Client: What surface of the target does this nanobody cover?

Consultant: It covers a patch of ADP-ribose pyrophosphatase made mostly of loops rich in proline, glycine and arginine, along with a few strand residues.

Client: Here is the target sequence: MGRRCRMGEFPRPALTADAALVRHGDTGWEILLVKRGRPPFAGRWALPGGFVDEYEPPEDAARRELEEETGIRFDGPLALVGVYGGPGRDPRGWTVSVVFAGIADADDLGAATAGDDADDAAWHPLESVPDLAFDHADIVSDVRRWLGREQRV

And here is the starting nanobody: EVQLVESGGGLVQPGGSLRLSCAASGFIDRLVAVGWFRQAPGQEREFVALITIGGGLTDYEDSAKGRFTISRDNAKNTVYLQMNSLKPEDTGVYFCAAKEYKEYLTEEYDYWGQGTQVTVSS

The predicted pose of the binder on its target:
Amino acid sequence: MGRRCRMGEFPRPALTADAALVRHGDTGWEILLVKRGRPPFAGRWALPGGFVDEYEPPEDAARRELEEETGIRFDGPLALVGVYGGPGRDPRGWTVSVVFAGIADADDLGAATAGDDADDAAWHPLESVPDLAFDHADIVSDVRRWLGREQRV
Amino acid sequence: EVQLVESGGGLVQPGGSLRLSCAASGFIDRLVAVGWFRQAPGQEREFVALITIGGGLTDYEDSAKGRFTISRDNAKNTVYLQMNSLKPEDTGVYFCAAKEYKEYLTEEYDYWGQGTQVTVSS
């Protein structure tokens, strides 16, 4: 892999996809997060997500990564929240993330909460999320606005 | 080619402060992150803090949170680590490291300084 673009080539960012899955819990809205085990941001929480595979649509990557990291298979609608590519958002290199949000049905996830990975994944109050990795605090702010639009009137 | 030069290490009493500097020179336009690592005798090199070049996003290992602050002076191409409330456990050689843009993401750092000794006497 060259360290510089050749003439006629364009630099490309790494593409990731994240899933912001929310649900209405007993005390308010909650969001599903995973705890990072490795640097960068070890011990901080993050939206489930990861690299988009070759020829994989970003929405499919978000669903796949959600299931891989949390055990939750979400088949409901995902809406685009935004695309995040600010310089320096990822200390590993130049990245762009496509972020999707979905609303989990309480019936679909009532019993599944007991089956969540208790060590590395958990539901958190949407209004008081823990320390987040990368630019995910900004992303969660946008998720809150998106949810407010979904809950109009 | 990138050269990194650390400075600011020394001997300090517990509770004291030191400010480490990492001056970058050479072909620095493709750097994406700068980090600090430390190595105690007989131990592996461990992560302390990082700062991203484009956005100033920072990360710290747990024991450094609230005590250490990483910052960058763009005009001088220098990254600083302000270390407050130093403990004997902070003793070690502190290395500056820099990561260059790649077409793939990696946690590996490409350039390393020679290190600066920090000794916190008990």

How should I read the results?

Consultant: Every structure and binding outcome here is computed, with nothing measured. Numbering runs sequentially along each chain, without an antibody scheme. Edits are always in the binder, and each mutant is compared with the working design, the best so far.

Client: What happens with tryptophan in place of Thr58, a CDR2 residue that only grazes the target's Phe41 and Arg44?

Consultant: Predicted affinity decreases, and no reliable binding mode emerges. The large ring may be hard to accommodate, though threonine's faint contacts explain little. The starting sequence remains the working design.

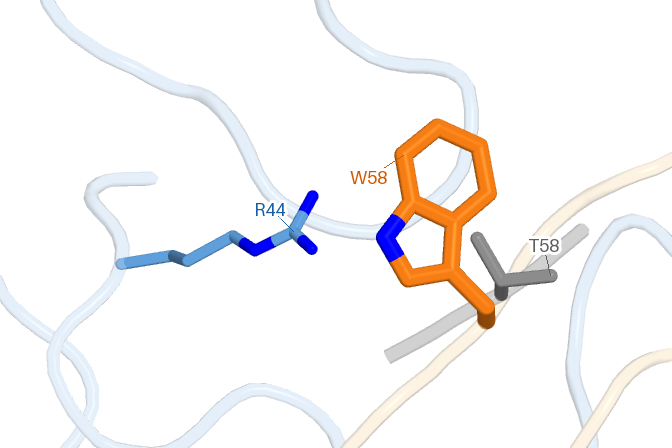
Tryptophan in place of Thr58 near target Arg44, with the old side chain gray, the new one orange and target residues blue. In every panel, a dashed line is a polar contact in that particular model; the text follows the consensus of the predictions, so the two can differ.

Client: And glutamine in place of Thr52, also in CDR2?

Consultant: Thr52 hydrogen-bonds to the backbone of target Gly88 and rests against Gly88 and Pro91. The edit is predicted to be very harmful, leaving the complex uncertain. Glutamine can form hydrogen bonds too, but probably reaches too far for a backbone this close.

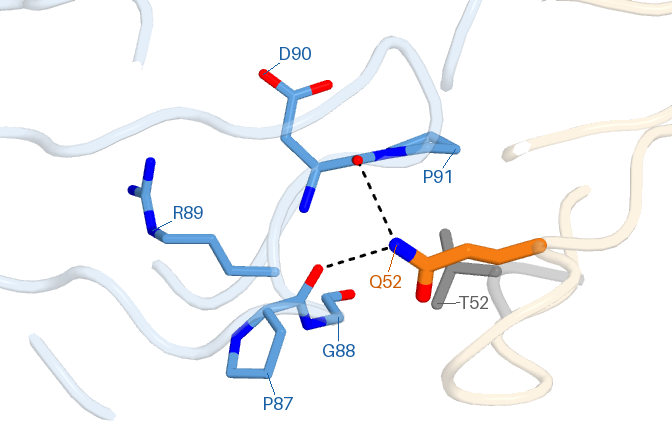
Glutamine in place of Thr52, beside the target loop from Pro87 to Pro91.

Client: What about glutamine in place of Asp59?

Consultant: This CDR2 aspartate lies against target Phe41, hydrogen-bonds to its backbone and forms a salt bridge with target Arg44. Predicted affinity decreases sharply, and the binder has no convincing placement. Losing the charge may be responsible, as may the extra length.

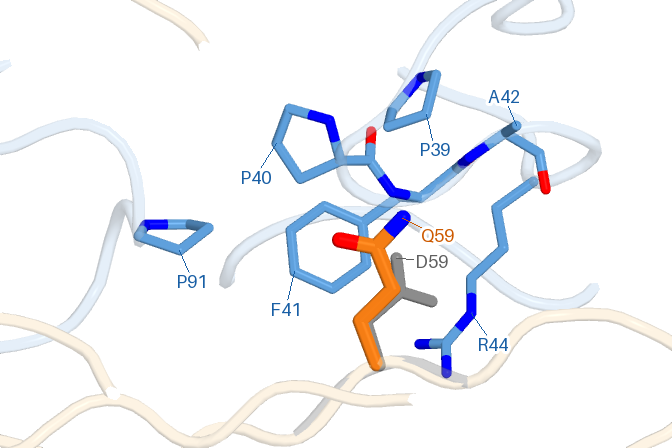
Glutamine in place of Asp59, overlaid on the working design's pose near target Phe41 and Arg44.

Client: How does tryptophan in place of Asp59 fare, given those same contacts?

Consultant: It is also predicted to be very harmful, with no dependable complex. Since neither an amide nor an aromatic ring substitutes, the site seems to prefer a short acid. Asp59 stays.

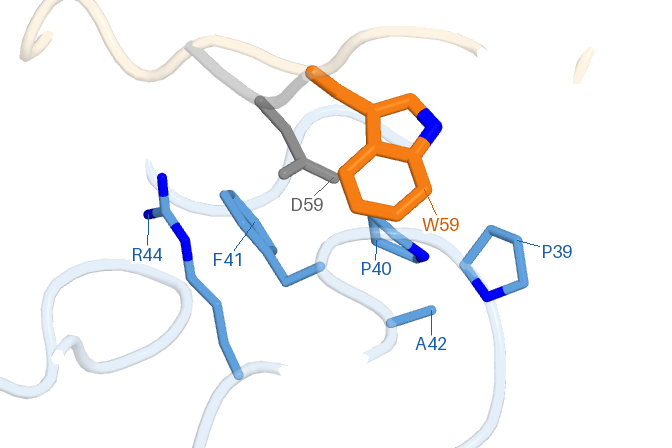
Tryptophan in place of Asp59, with target Pro39 to Ala42 and Arg44.

Client: In CDR3, what does proline in place of Leu105 do?

Consultant: The leucine touches the target's Ala14, Phe51, Arg92, Gly93 and Thr95. Predicted affinity increases, so Pro105 joins the working design. Proline keeps only the contacts with Ala14, Arg92 and Gly93, and binder Lys99 loses its hydrogen bond to the backbone of target Pro91. The contacts don't explain the gain. Proline restricts backbone rotation, so it may hold the loop in a suitable shape.

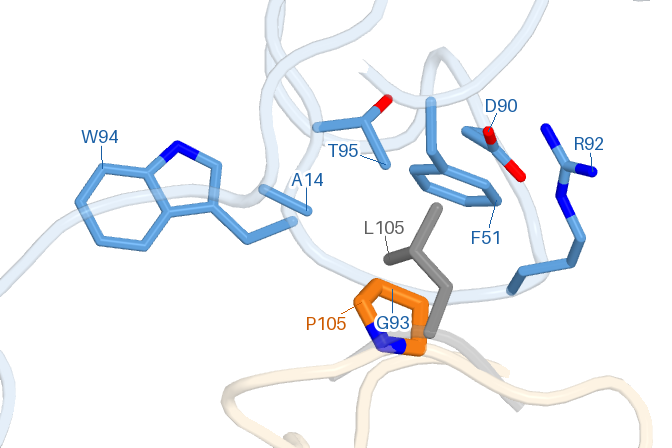
Proline in place of Leu105, among target Ala14, Phe51, Arg92, Gly93 and Thr95.

Client: And aspartate in place of Pro105, which sits against target Ala14, Arg92 and Gly93?

Consultant: Predicted affinity decreases greatly, and no clear bound arrangement remains. Despite the nearby arginine, a charge is probably costly to bury in this partly nonpolar spot, and any stiffening from proline is gone.

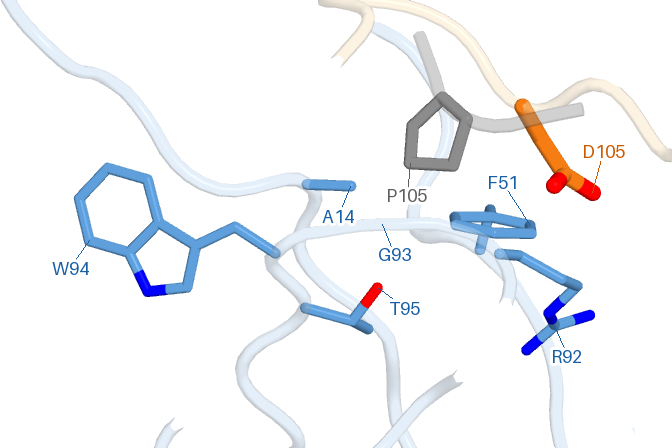
Aspartate in place of Pro105, with target Ala14, Phe51 and Arg92 to Thr95.

Client: What about arginine in place of Gly54, where CDR2 just brushes target Pro87 and Gly88?

Consultant: There is a large increase in predicted affinity, and Arg54 is carried forward. It packs against target Met1 and Pro87, and its backbone hydrogen-bonds to that of Gly88. Binder Lys99 also gains contact with target Pro91. The long side chain likely covers surface that glycine cannot reach, and no salt bridge appears to be involved.

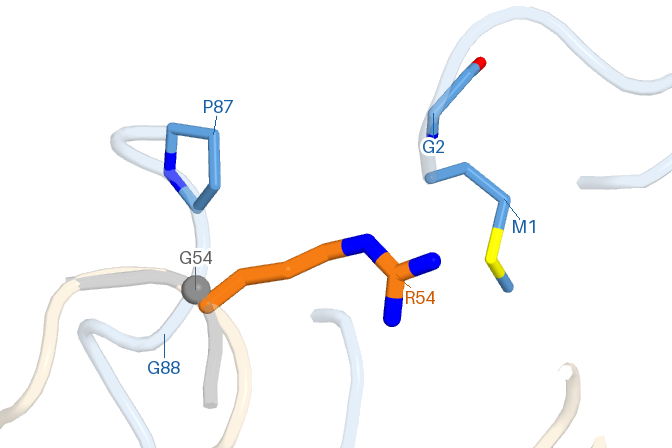
Arginine in place of Gly54, near target Met1, Gly2, Pro87 and Gly88.

Client: How about tyrosine in place of Arg54, with its links to target Met1, Pro87 and Gly88?

Consultant: That is predicted to be harmful, so arginine stays. Tyrosine keeps Pro87 but loses Met1 and the backbone hydrogen bond. Binder Lys99 also parts from target Pro91, and binder Glu103 from target Arg12. A flexible chain may settle here more easily than a rigid ring.

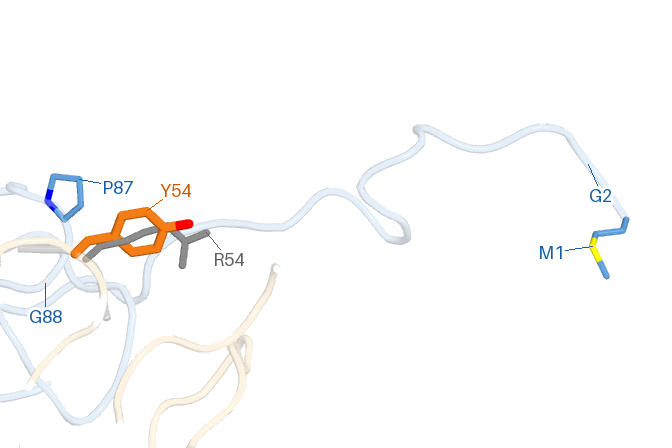
Tyrosine in place of Arg54, near target Met1, Gly2, Pro87 and Gly88.

Client: What follows from methionine in place of Leu50?

Consultant: This CDR2 leucine meets target Pro40 and Pro91. With methionine, predicted affinity decreases steeply. It touches only Pro91, and the binder's Ala33 and Lys99 both lose contact with that proline. The longer side chain may disturb how its neighbors close around the ring.

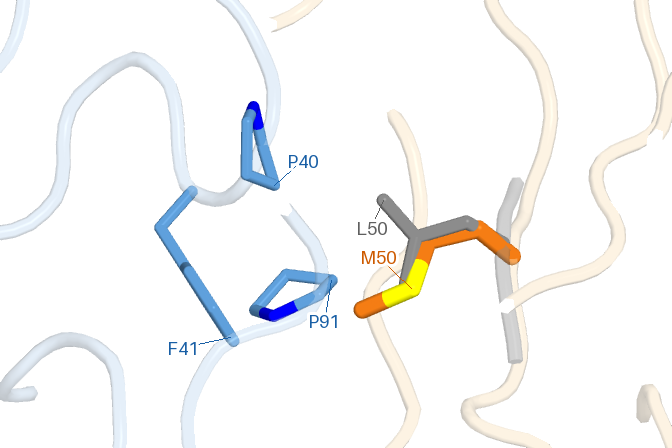
Methionine in place of Leu50, beside target Pro40, Phe41 and Pro91.

Client: And threonine in place of Ile28, a CDR1 residue with no lasting target contact?

Consultant: The edit is predicted to be harmless, but brings no gain and is not kept. Threonine makes no stable contact either, which probably explains the indifference, although binder Glu103 loses touch with target Arg12.

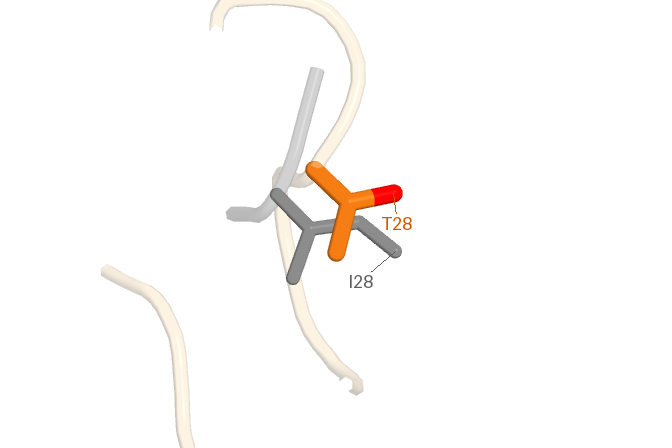
Threonine in place of Ile28, with no target residue near enough to draw.

Client: What about aspartate in place of Leu57, which leans on target Phe41 and Arg89 from CDR2?

Consultant: Predicted affinity decreases heavily, and the binder's position becomes uncertain. Leucine presumably suits the phenyl ring and the hydrocarbon stretch of the arginine, packing that a small charged group cannot supply.

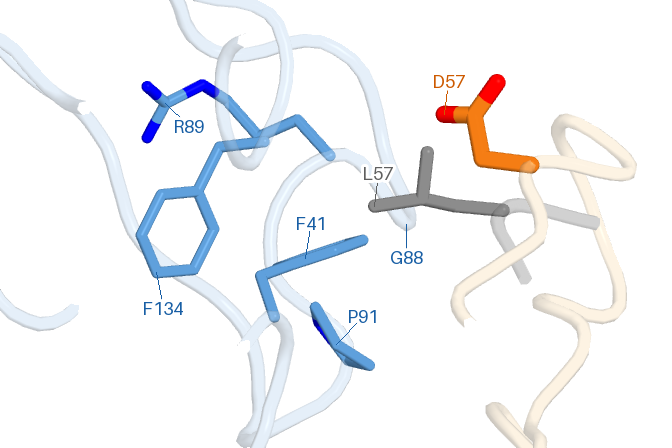
Aspartate in place of Leu57, with target Phe41, Arg89, Pro91 and Phe134.

Client: How does isoleucine in place of Tyr101 compare?

Consultant: This CDR3 tyrosine hydrogen-bonds to the backbone of target Arg12 and lies against target Trp94. Predicted affinity is about unchanged, and tyrosine is retained. Isoleucine keeps Trp94 without the hydrogen bond, while binder Phe47, Lys99 and Glu103 lose packing contacts. In exchange, binder Lys99 and Thr106 hydrogen-bond to the target backbone at Pro91 and Arg92, respectively, and binder Pro105 reaches target Thr95. The gains and losses may cancel.

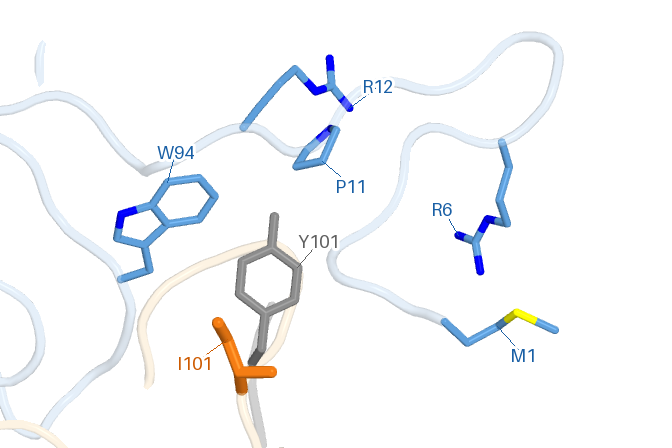
Isoleucine in place of Tyr101, near target Pro11, Arg12 and Trp94.

Client: What about valine in place of Leu50, the leucine against target Pro40 and Pro91?

Consultant: This is predicted to be helpful, and Val50 enters the working design. Valine touches only Pro91, which binder Leu57 now reaches too, while binder Glu103 leaves target Arg12. Methionine also gives up Pro40, so that loss cannot separate the two mutants. More likely, a compact side chain lets its neighbors gather around Pro91.

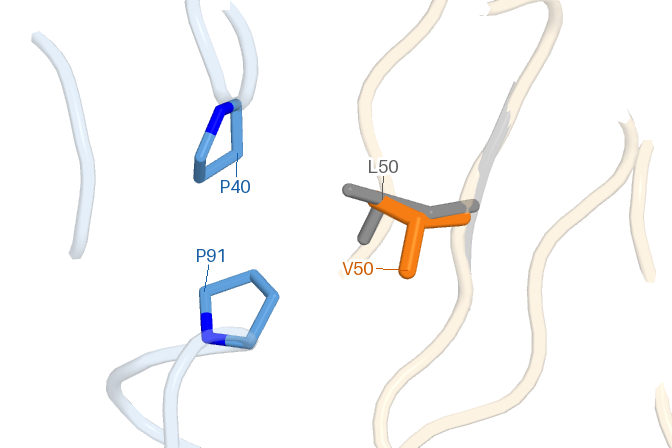
Valine in place of Leu50, beside target Pro40 and Pro91.

Client: And isoleucine in place of Lys99, which contacts target Pro91 and Arg92 from CDR3?

Consultant: Predicted affinity holds roughly steady, and the working design keeps lysine. Isoleucine touches only Arg92, which suggests that neither the positive charge nor this particular contact with Pro91 is essential.

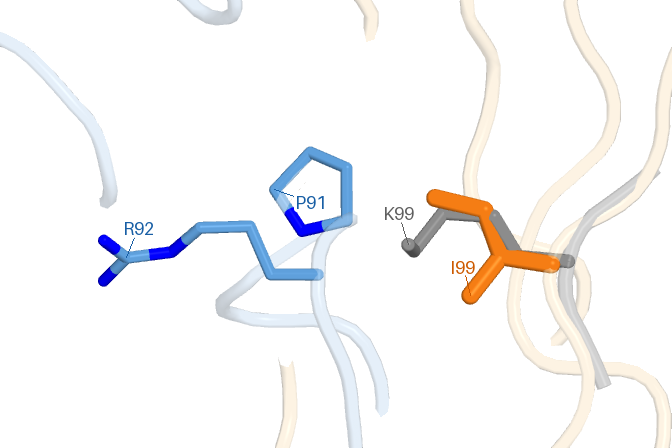
Isoleucine in place of Lys99, next to target Pro91 and Arg92.

Client: What happens with arginine in place of Ala33, the CDR1 residue against target Pro91?

Consultant: It is predicted to be very harmful, with no trustworthy bound structure, so alanine stays. A space that fits a methyl group probably cannot take arginine, and nearby target Arg92 may repel it.

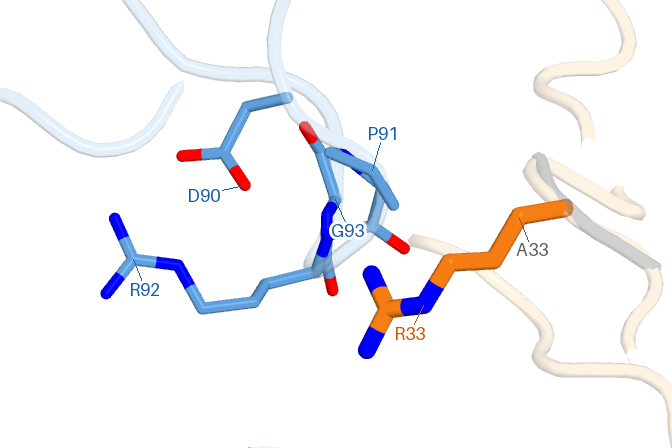
Arginine in place of Ala33, overlaid on the working design's pose beside target Asp90 to Gly93.

Client: And tryptophan in place of Gly55, a CDR2 residue in light contact with target Pro87?

Consultant: Predicted affinity decreases greatly, and glycine remains. Yet tryptophan spreads over target Gly86, Pro87, Gly88 and Arg89, and binder Leu57 gains target Phe134, so the contacts don't account for the result. Perhaps the turn needs a backbone shape that glycine adopts more easily.

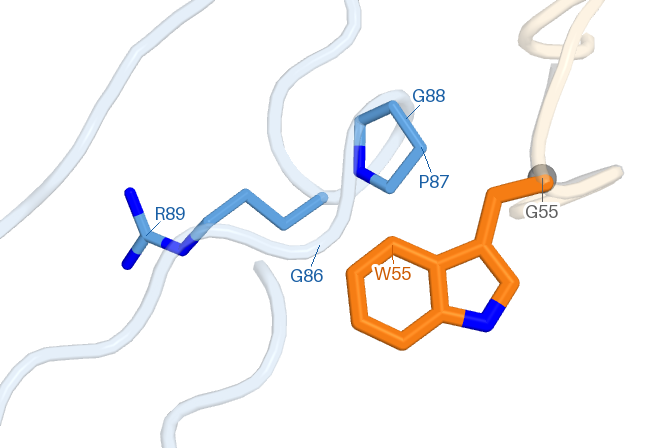
Tryptophan in place of Gly55, along target Gly86 to Arg89.

Client: Which design ranks highest overall?

Consultant: The one with valine in place of Leu50, arginine in place of Gly54 and proline in place of Leu105. Its predicted affinity is far above that of the start, and its interface is modelled with confidence. Its sequence is: EVQLVESGGGLVQPGGSLRLSCAASGFIDRLVAVGWFRQAPGQEREFVAVITIRGGLTDYEDSAKGRFTISRDNAKNTVYLQMNSLKPEDTGVYFCAAKEYKEYPTEEYDYWGQGTQVTVSS

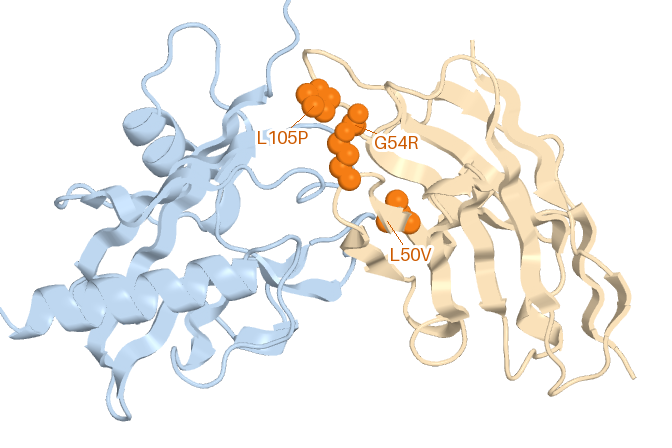
The whole final complex, with the target pale blue, the binder pale orange and side chains that differ from the start as orange spheres.

Client: So what does this target want from a binder?

Consultant: The predictions favor a snug fit around target Pro91, supplied by the binder's Ala33, Val50, Thr52 and Leu57. They favor short polar side chains that bond to the target's backbone, with Thr52 reaching Gly88 and Asp59 reaching Phe41. Among the residues compared, they also prefer arginine at binder position 54, glycine at 55 and proline at 105. In the final model, Arg54 retains only target Pro87, and Pro105 touches target Ala14, Phe51 and Gly93.

The salt bridges in that model join binder Asp62 to target Arg44, and binder Glu107 to target Arg36 and Arg38, though no mutant tests them. Binder positions 28, 99 and 101 each tolerate the one alternative tried.

The predictions disfavor longer or bulkier side chains at binder positions 33, 50, 52, 55, 58 and 59. They also disfavor aspartate at the nonpolar positions 57 and 105, even with a target arginine alongside.